# Minibinder substitutions against RsbW

The target is the serine-protein kinase RsbW from Cytophagales.

Target sequence: MKYSIKVPCCKSKLKTIRSFVDDTLGQYIISDIDLNMLVLAVDEVCANLIVHADKENHLSEECIVLNILVRKNTIVFEVIDFKDHGFDFSNYQEPKLDDLIKSRRKGGLGLMLVRRIMDDVEFKTTNSLNVCRMVKKMPVVNA

Starting minibinder: QKFDDEDKAGALRLARAMLAQKKVKGKLSKFNIEILEIILKYYGEYDPEFRDLYDEFKRALKR

Predicted complex (target, then binder):
């Protein structure tokens, strides 16, 4: 089953993204812990894309597409950004937790959590698309 | 240096869900313990609600 939402690339739409994940996965038998972890991971990836777009001075013309692909033993999230510049996580070096605390930066914990929550995280850039694909291996049963 | 309510809400929900499961089932998986510890250590430095949860977490791990 494939579910999709498209929203403007702005911080006010993070609540819409979180609700979309929550409502979509709420159709399935998923533990409260697993649901909260998945919402948190998607929220962190989307938040980082918005912060990156803001630093690049890209205005609200840009959008984020979130795809949720639900399979028997797998949930796949695709966060798609339609910018030509690409945000590349391939060189991401995970900071130490103590350094994140000392820096007092908001959002710094998120990518550390995403890589721990998800069984696989892949970042792929094409000419016009940036895709973050996150895979969680878990049993998925219709409610 | 407090986090706004939106930044921390997801982390708080997850931490509460994990601690609630430990109370009901008596155990958390090693994976969930690792995630919970990261969250509580990070937010607990700046937020008294998370610090209280971190103290609860540490007591729950004590043998």
């Amino acid at each position: 089953m494939k579910y999709s939402i498209k929203v403007p690339c702005c911080k006010s739409k993070l609540k819409t993204i979180r609700s979309f994940v929550d409502d979509t996965l709420g159709q399935y038998i998923i533990s409260d812990i697993d649901l909260n972890m998945l919402v948190l991971a998607v929220d962190e990836v989307c938040a980082n894309l918005i912060v990156h777009a803001d630093k690049e001075n890209h205005l609200s013309e840009e959008c984020i597409v979130l795809n949720i692909l639900v399979r028997k033993n797998t949930i796949v999230f695709e966060v798609i950004d339609f910018k030509d510049h690409g945000f590349d996580f391939s060189n991401y070096q995970e900071p130490k937790l103590d350094d994140l605390i000392k820096s007092r930066r908001k959002g710094g914990l998120g990518l550390m959590l995403v890589r721990r929550i998800m069984d696989d995280v892949e970042f792929k850039t094409t000419n016009s698309l940036n895709v973050c694909r996150m895979v969680k291996k878990m049993p998925v049963v219709n409610a | 240096q407090k986090f706004d309510d939106e930044d921390k809400a997801g982390a708080l929900r997850l931490a509460r869900a994990m601690l609630a499961q430990k109370k009901v089932k008596g155990k958390l998986s090693k994976f969930n313990i690792e995630i919970l510890e990261i969250i509580l250590k990070y937010y607990g430095e700046y937020d008294p609600e998370f610090r209280d949860l971190y103290d609860e977490f540490k007591r729950a791990l004590k043998r």

Every structure and every effect on binding described here is a computational prediction, not a measurement.

## L14E and L28I

L14E with L28I is likely to be very detrimental to binding, relative to the starting design, the first incumbent. Binder L14, in helix 1, rests against target I33, N36 and M37, while loop residue L28 only grazes I33. The mutant has no reliable pose. Putting a charge against this largely nonpolar patch is a plausible cause, though the substitutions are not separated.

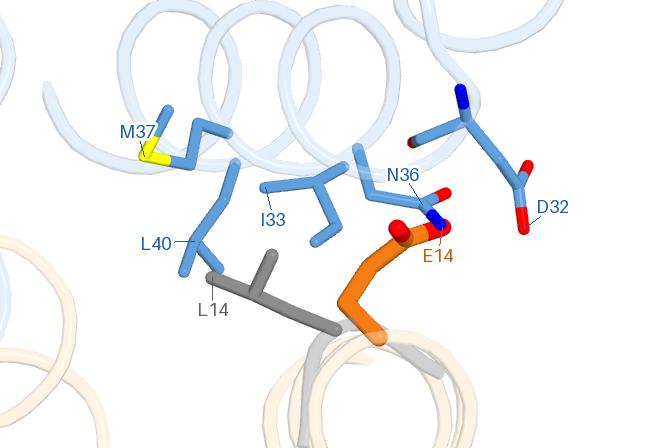
L14E laid onto the earlier pose near target I33, N36 and M37, with the old side chain gray, the new one orange and target residues blue. Throughout, dashed lines are the polar contacts of just the one model drawn; the text counts only contacts that most of the models share.

## I39F

Once I39F is in the sequence, predicted affinity is far lower. Binder I39, in helix 2, lies against target L113, and with phenylalanine there the complex cannot be placed with confidence. Both side chains are hydrophobic, so the ring's size or shape is the likelier problem.

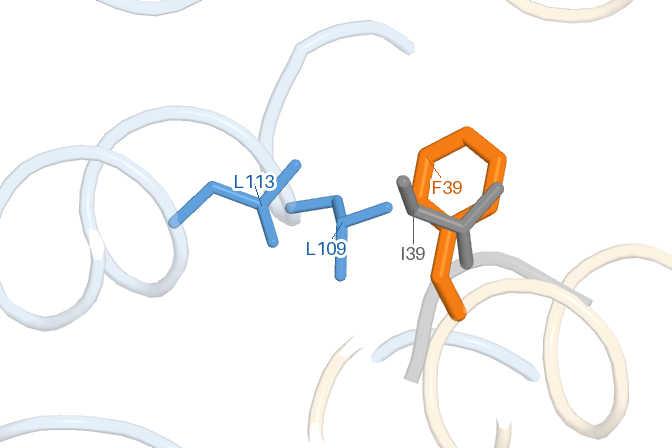
I39F laid onto the earlier pose, with target L109 and L113.

## M18Q and Y46R

M18Q with Y46R on the target: probable severe impairment. In the incumbent, binder M18 in helix 1 covers target I33, and Y46 in helix 2 hydrogen-bonds to the backbone of target I101 and leans on R104. No dependable pose emerges for the mutant. Glutamine may cover I33 poorly, arginine may be repelled by R104, or both.

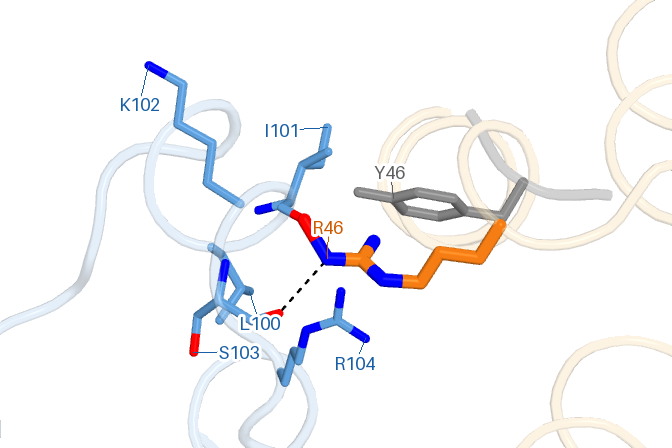
Y46R with target I101 and R104.

## R13L and F31W

Once R13L and F31W are made, the binder is expected to grip more loosely than the incumbent does. In helix 1, leucine gives up R13's hydrogen bond to target N36 and hardly reaches that residue. In helix 2, tryptophan keeps F31's contact with target R116 but loses M37. Binder D7 also ends up near the like-charged target D43. Any of these changes could contribute.

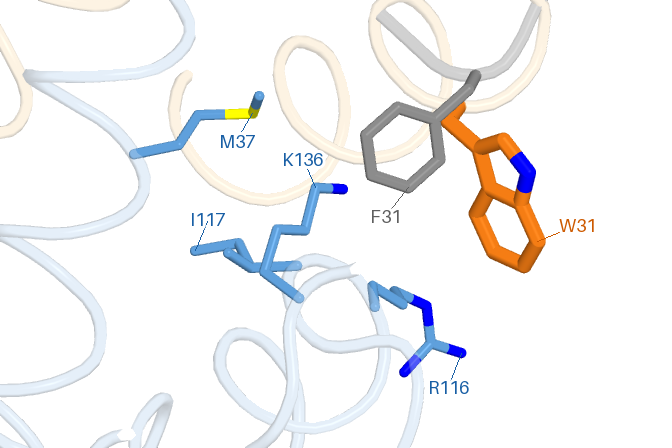
F31W with target M37 and R116.

## A11W

Modelled engagement of the target by the A11W mutant is essentially unchanged. Binder A11, in helix 1, just brushes target L40, whereas tryptophan reaches L40, L113 and I117. However, binder R13 and L14 stop packing against target N36, I35 leaves target R116, and D7 approaches target D43. The gains and losses may cancel, and the incumbent stays.

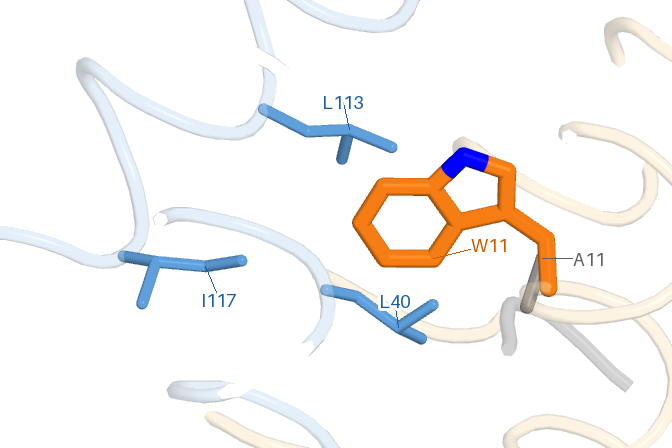
A11W with target L40, L113 and I117.

## F31L and Y43M

F31L with Y43M, both in helix 2, is likely to weaken binding relative to the incumbent. Leucine retains target R116 but not M37, and methionine finds no lasting partner where Y43 meets target L109. A new salt bridge from binder E34 to R116 apparently does not compensate. Both mutants at position 31 lose its M37 contact, but each carries a second substitution.

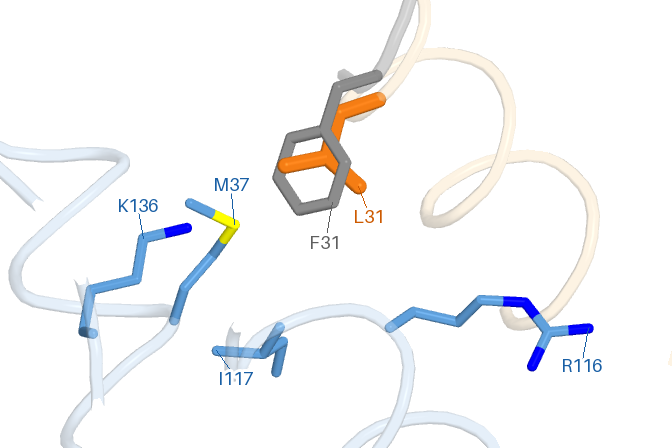
F31L with target M37 and R116.

## D7L

With D7L in the sequence, affinity is predicted to be higher. Binder D7, in helix 1, forms a salt bridge with target K106; leucine instead settles against target D43, E44 and A47. Binder F3 also reaches A47, and Y42 gains a hydrogen bond to the backbone of target G107, although I39 and Y43 lose their packing. Removing a negative charge beside acidic target residues, while adding nonpolar surface, probably outweighs the lost bridge. This mutant becomes the incumbent.

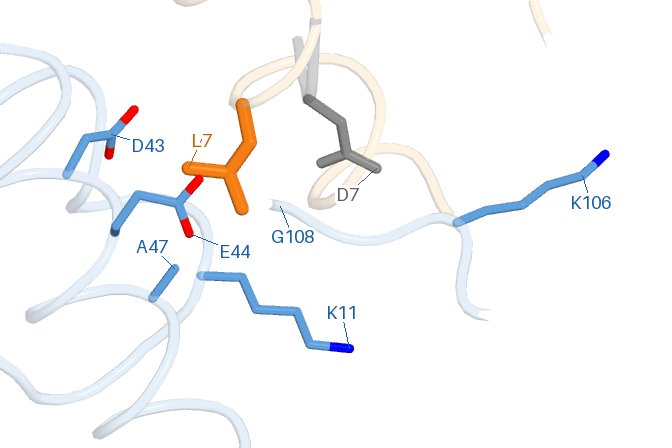
D7L with target D43, E44, A47 and K106.

## R13I and L14Q

R13I with L14Q on the target: probable large impairment. In helix 1 of the incumbent, R13 sits near the like-charged target R18, and L14 still covers target I33, N36 and M37. The mutant yields no trustworthy pose. Removing a repulsion seems unlikely to hurt, so suspicion falls on the polar residue at 14, without proof.

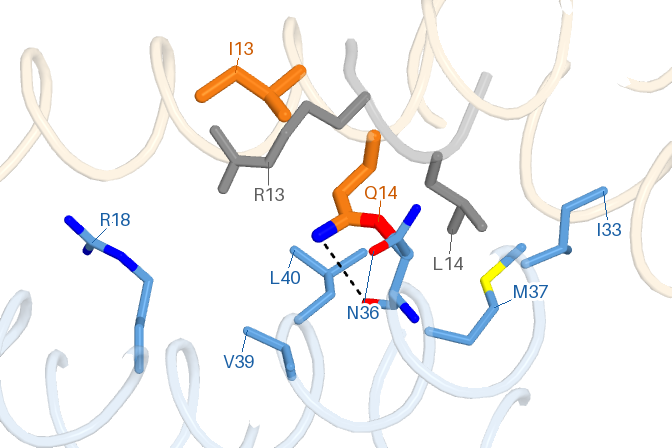
R13I and L14Q with target R18, I33, N36 and M37.

## I38M

After I38M, the binder should grip about as tightly as the incumbent does, according to the prediction. Binder I38, in helix 2, touches target L97, L109 and R116. Methionine keeps these and adds M112 and L113. The site appears to accept either aliphatic shape without rewarding the extra reach, and I38 is retained.

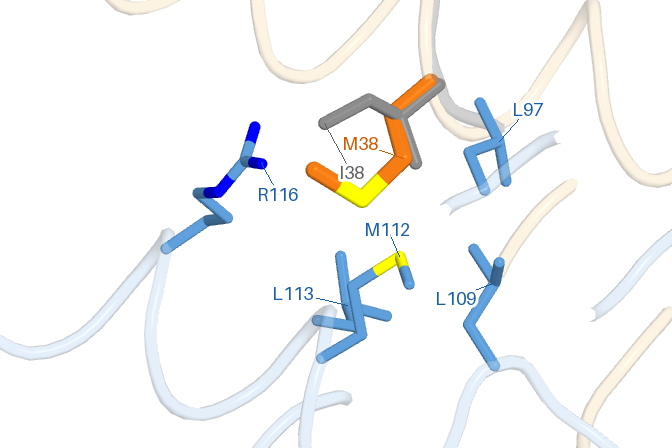
I38M with target L97, L109, M112, L113 and R116.

## L14F and L28A

Predicted engagement by the L14F and L28A mutant wanes sharply. Phenylalanine at binder position 14 holds target N36 and M37 but loses I33, and alanine in the loop drops L28's faint contact with the same residue. Binder Y42 also loses its bond to target G107. Uncovering I33 may be the main cost, suggesting that shape matters here as well as hydrophobicity, though neither substitution is isolated.

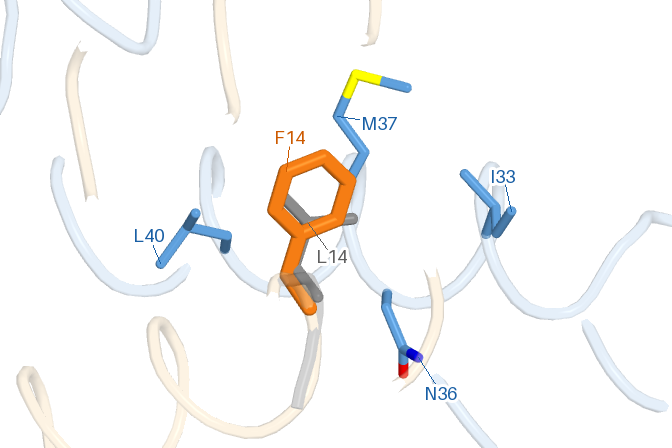
L14F with target I33, N36 and M37.

## M18V

M18V is likely to be detrimental to binding, compared with the incumbent. Valine still touches target I33, as methionine does, and binder I35 gains target M37, so the contacts do not explain the decline. A short, β-branched side chain may cover I33 less well or suit helix 1 less.

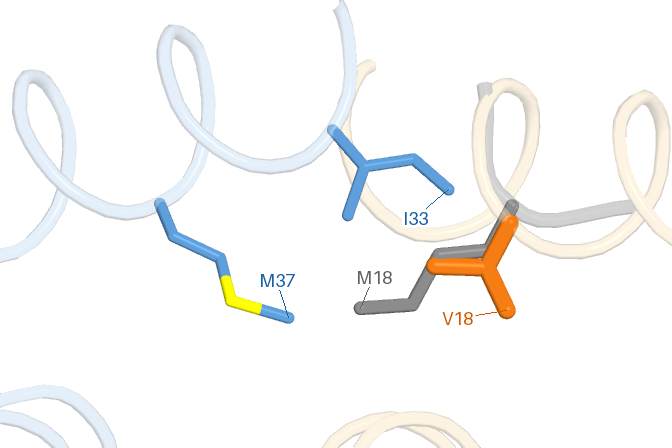
M18V with target I33 and M37.

## L7Q

Once L7Q is introduced, computed affinity is lower. Binder L7 lies across target D43, E44 and A47; glutamine hydrogen-bonds to E44 and packs against that residue alone. Binder Y42 loses its bond to target G107, while I39 and Y43 recover their packing. Since leucine outperforms both aspartate and neutral glutamine, its advantage probably involves nonpolar contact as well as charge removal.

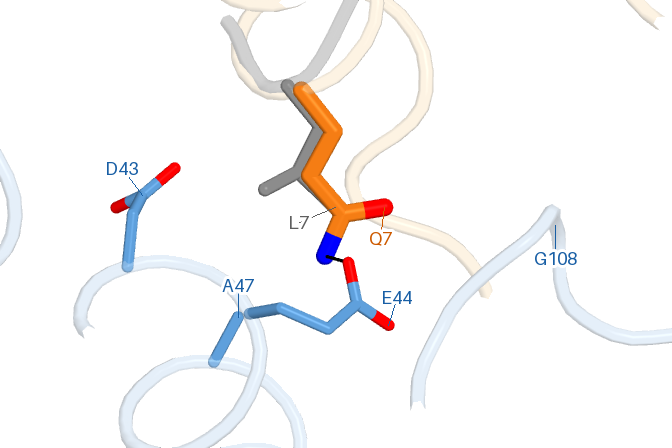
L7Q with target D43, E44 and A47.

## D4L and Y42I

D4L with Y42I on the target: probable impairment. Binder position 4, in a loop, touches target G107 either way. In helix 2, isoleucine keeps target L97 and L109 but loses Y42's contact with L100 and its hydrogen bonds to the R105 and G107 backbone. The salt bridge from binder K41 to target D98 also goes. Losing tyrosine's reach and hydroxyl is the likelier cause, but it is not tested alone.

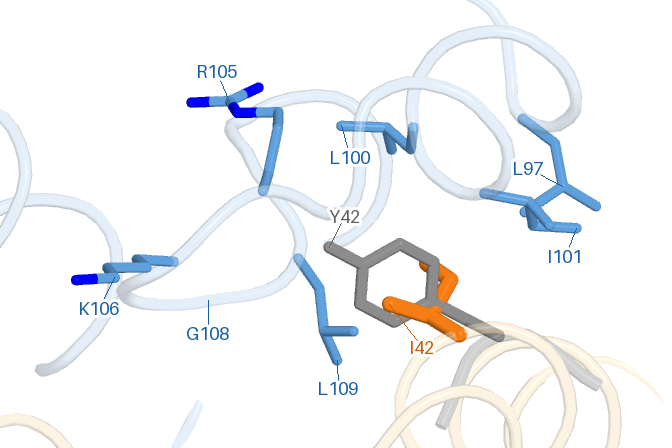
Y42I with target L97, L100, R105 and L109.

## G10M and Y43F

Once G10M and Y43F are made, the binder is predicted to grip far more tightly than the incumbent does. G10, in helix 1, scarcely meets target L40, whereas methionine spreads over N36, V39 and L40. Binder Y43 only skims target E44 and G107 to L109, whereas phenylalanine presses against L40.

The pose shifts: binder D4 forms a salt bridge with target R18, L7 also meets R18, and A17 reaches target I33, while F3 leaves target K11, L14 and A47. Covering L40 from both helices plausibly drives the gain, and methionine favors a helix more than glycine does, but the credit belongs to the pair. This mutant, which retains D7L, becomes the incumbent.

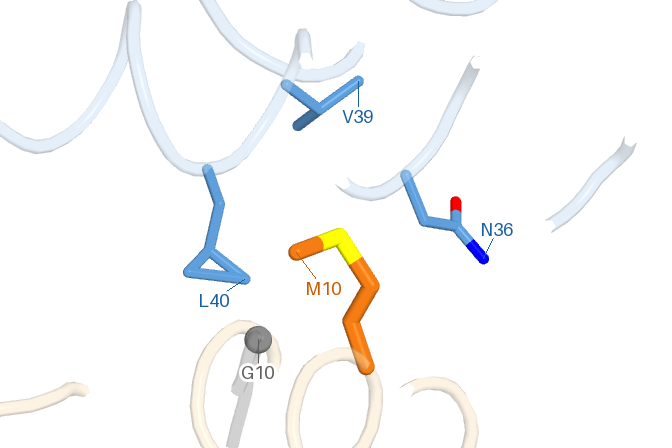
G10M with target N36, V39 and L40.

## A17P

The A17P mutant's engagement of the target falls steeply in the prediction. Proline touches target I33 as alanine does, but the pose moves, breaking the salt bridge from binder D4 to target R18 and pulling L7 off R18 and D43. Proline lacks the backbone NH needed for helical hydrogen bonding, so it probably distorts helix 1.

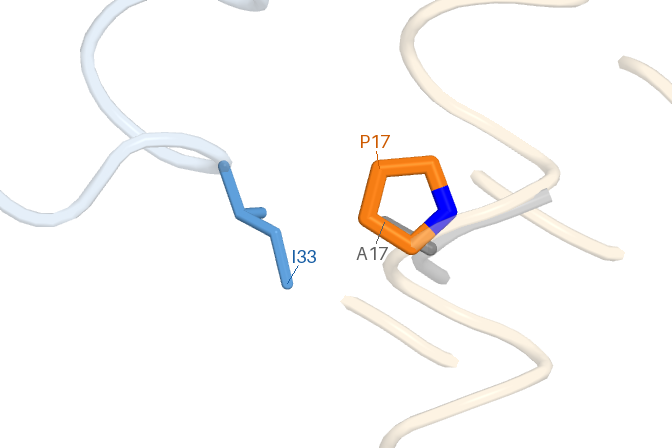
A17P with target I33.

## I35Y

Relative to the incumbent, I35Y is likely to be strongly detrimental to binding. Binder I35, in helix 2, nestles against target M37, R116 and I117. Tyrosine keeps them all and adds a hydrogen bond to the R116 backbone, while binder Q21 loses target I33. These contacts do not account for so large a drop; the ring may be too bulky.

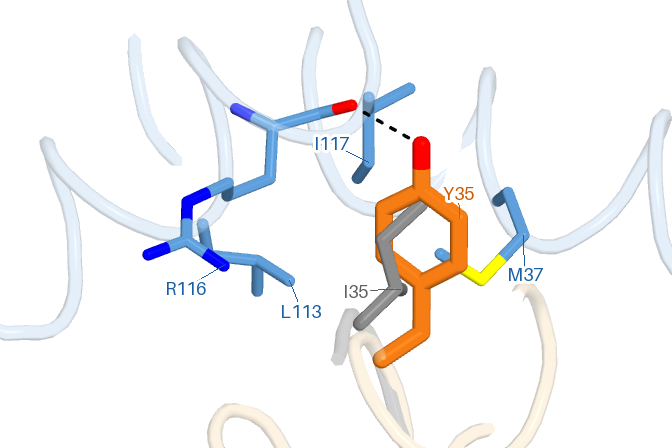
I35Y with target M37, R116 and I117.

## E6D

With E6D in place, expected affinity is about the same. Either acid at this helix 1 position touches target K15 and forms a salt bridge with R18, although binder M10 loses target N36 in the mutant. Side-chain length seems to matter little while the charge is kept. The incumbent keeps E6.

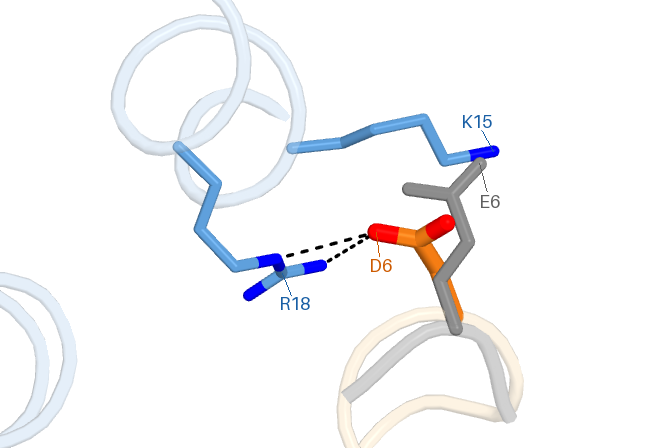
E6D with target K15 and R18.

## M10H and E45F

M10H with E45F on the target: probable major impairment. Histidine at binder position 10 hydrogen-bonds to target D22 and keeps V39, but gives up methionine's contacts with N36 and L40. Position 45, in helix 2, stays marginal, grazing target K106 instead of L109. Binder I35 also loses target M37 and I117. The loss of methionine's nonpolar coverage is the likelier cause, even though binder L7 and A11 now reach L40, but E45F cannot be excluded.

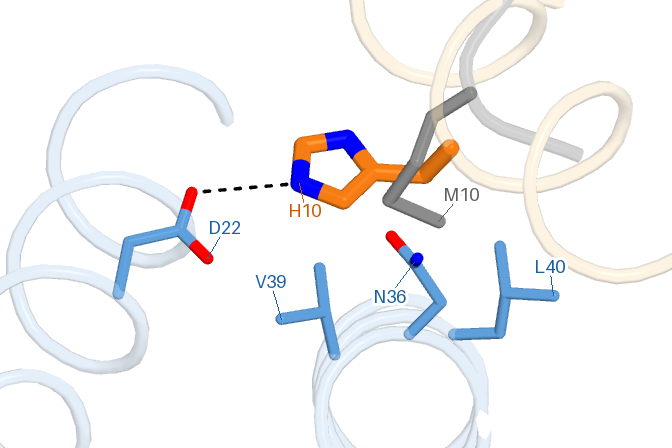
M10H with target D22, N36, V39 and L40.

## E37D and K41L

Once E37D and K41L are made, the modelled grip is about as tight as the incumbent's. Both sit in helix 2 at the edge of the interface. Aspartate loses E37's slight contact with target L97, and leucine only brushes target L109, where K41 brushes I101 and L109. Little seems to be at stake here in this pose, and neither substitution is kept.

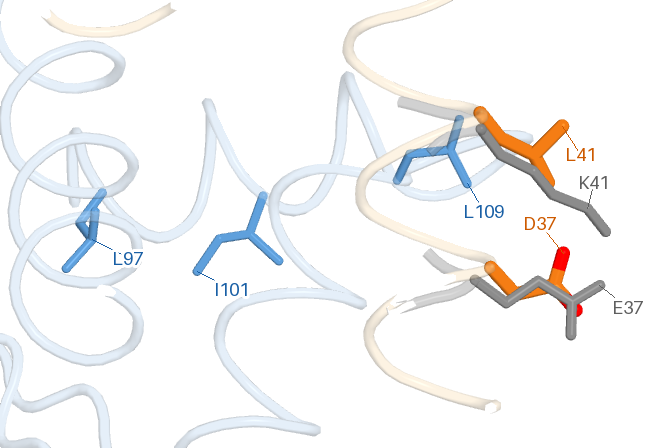
E37D and K41L with target L97, I101 and L109.

## What the target wants from a binder

The best design carries D7L, G10M and Y43F. It has a confidently modelled interface and is predicted to bind far better than the starting design.

Final sequence: QKFDDELKAMALRLARAMLAQKKVKGKLSKFNIEILEIILKYFGEYDPEFRDLYDEFKRALKR

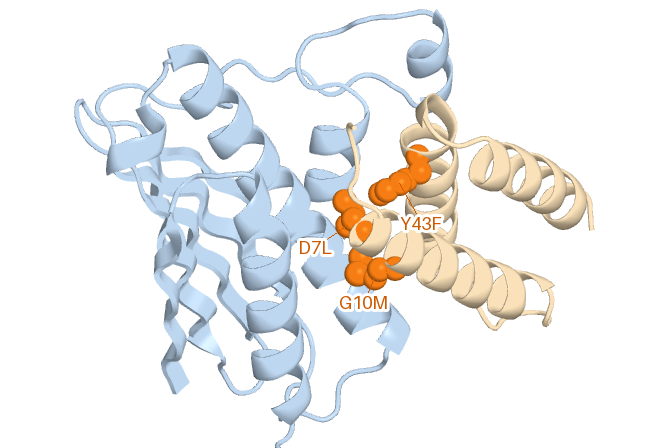
The final complex, with the target pale blue, the binder pale orange and the side chains that differ from the start as orange spheres.

The predictions favor a mostly nonpolar face across both binder helices. In helix 1, that means leucine at 7 against target R18 and D43, methionine at 10 over target N36, V39 and L40, and L14, A17 and M18 around target I33. In helix 2, they favor isoleucine at 35 and 39, and isoleucine or methionine at 38, facing the target surface around L113 and R116. Binder F43 joins M10 on target L40, and Y42 meets target L109 and G110 while hydrogen-bonding to E44. Support for positions 10, 14, 42 and 43 comes only from paired substitutions.

Charged residues complete the rim, with binder D4 and either acid at 6 pairing with target R18, and E34 with target R116. Positions 37 and 41 appear tolerant.

The predictions disfavor aspartate or glutamine at 7, valine at 18, proline at 17 and aromatic rings at 35 or 39, and, less certainly, polar side chains at 10, 14 or 18. Extra contacts or a new hydrogen bond are not enough to raise predicted affinity; the favored side chains seem to be those that cover the target without disturbing the packing around them.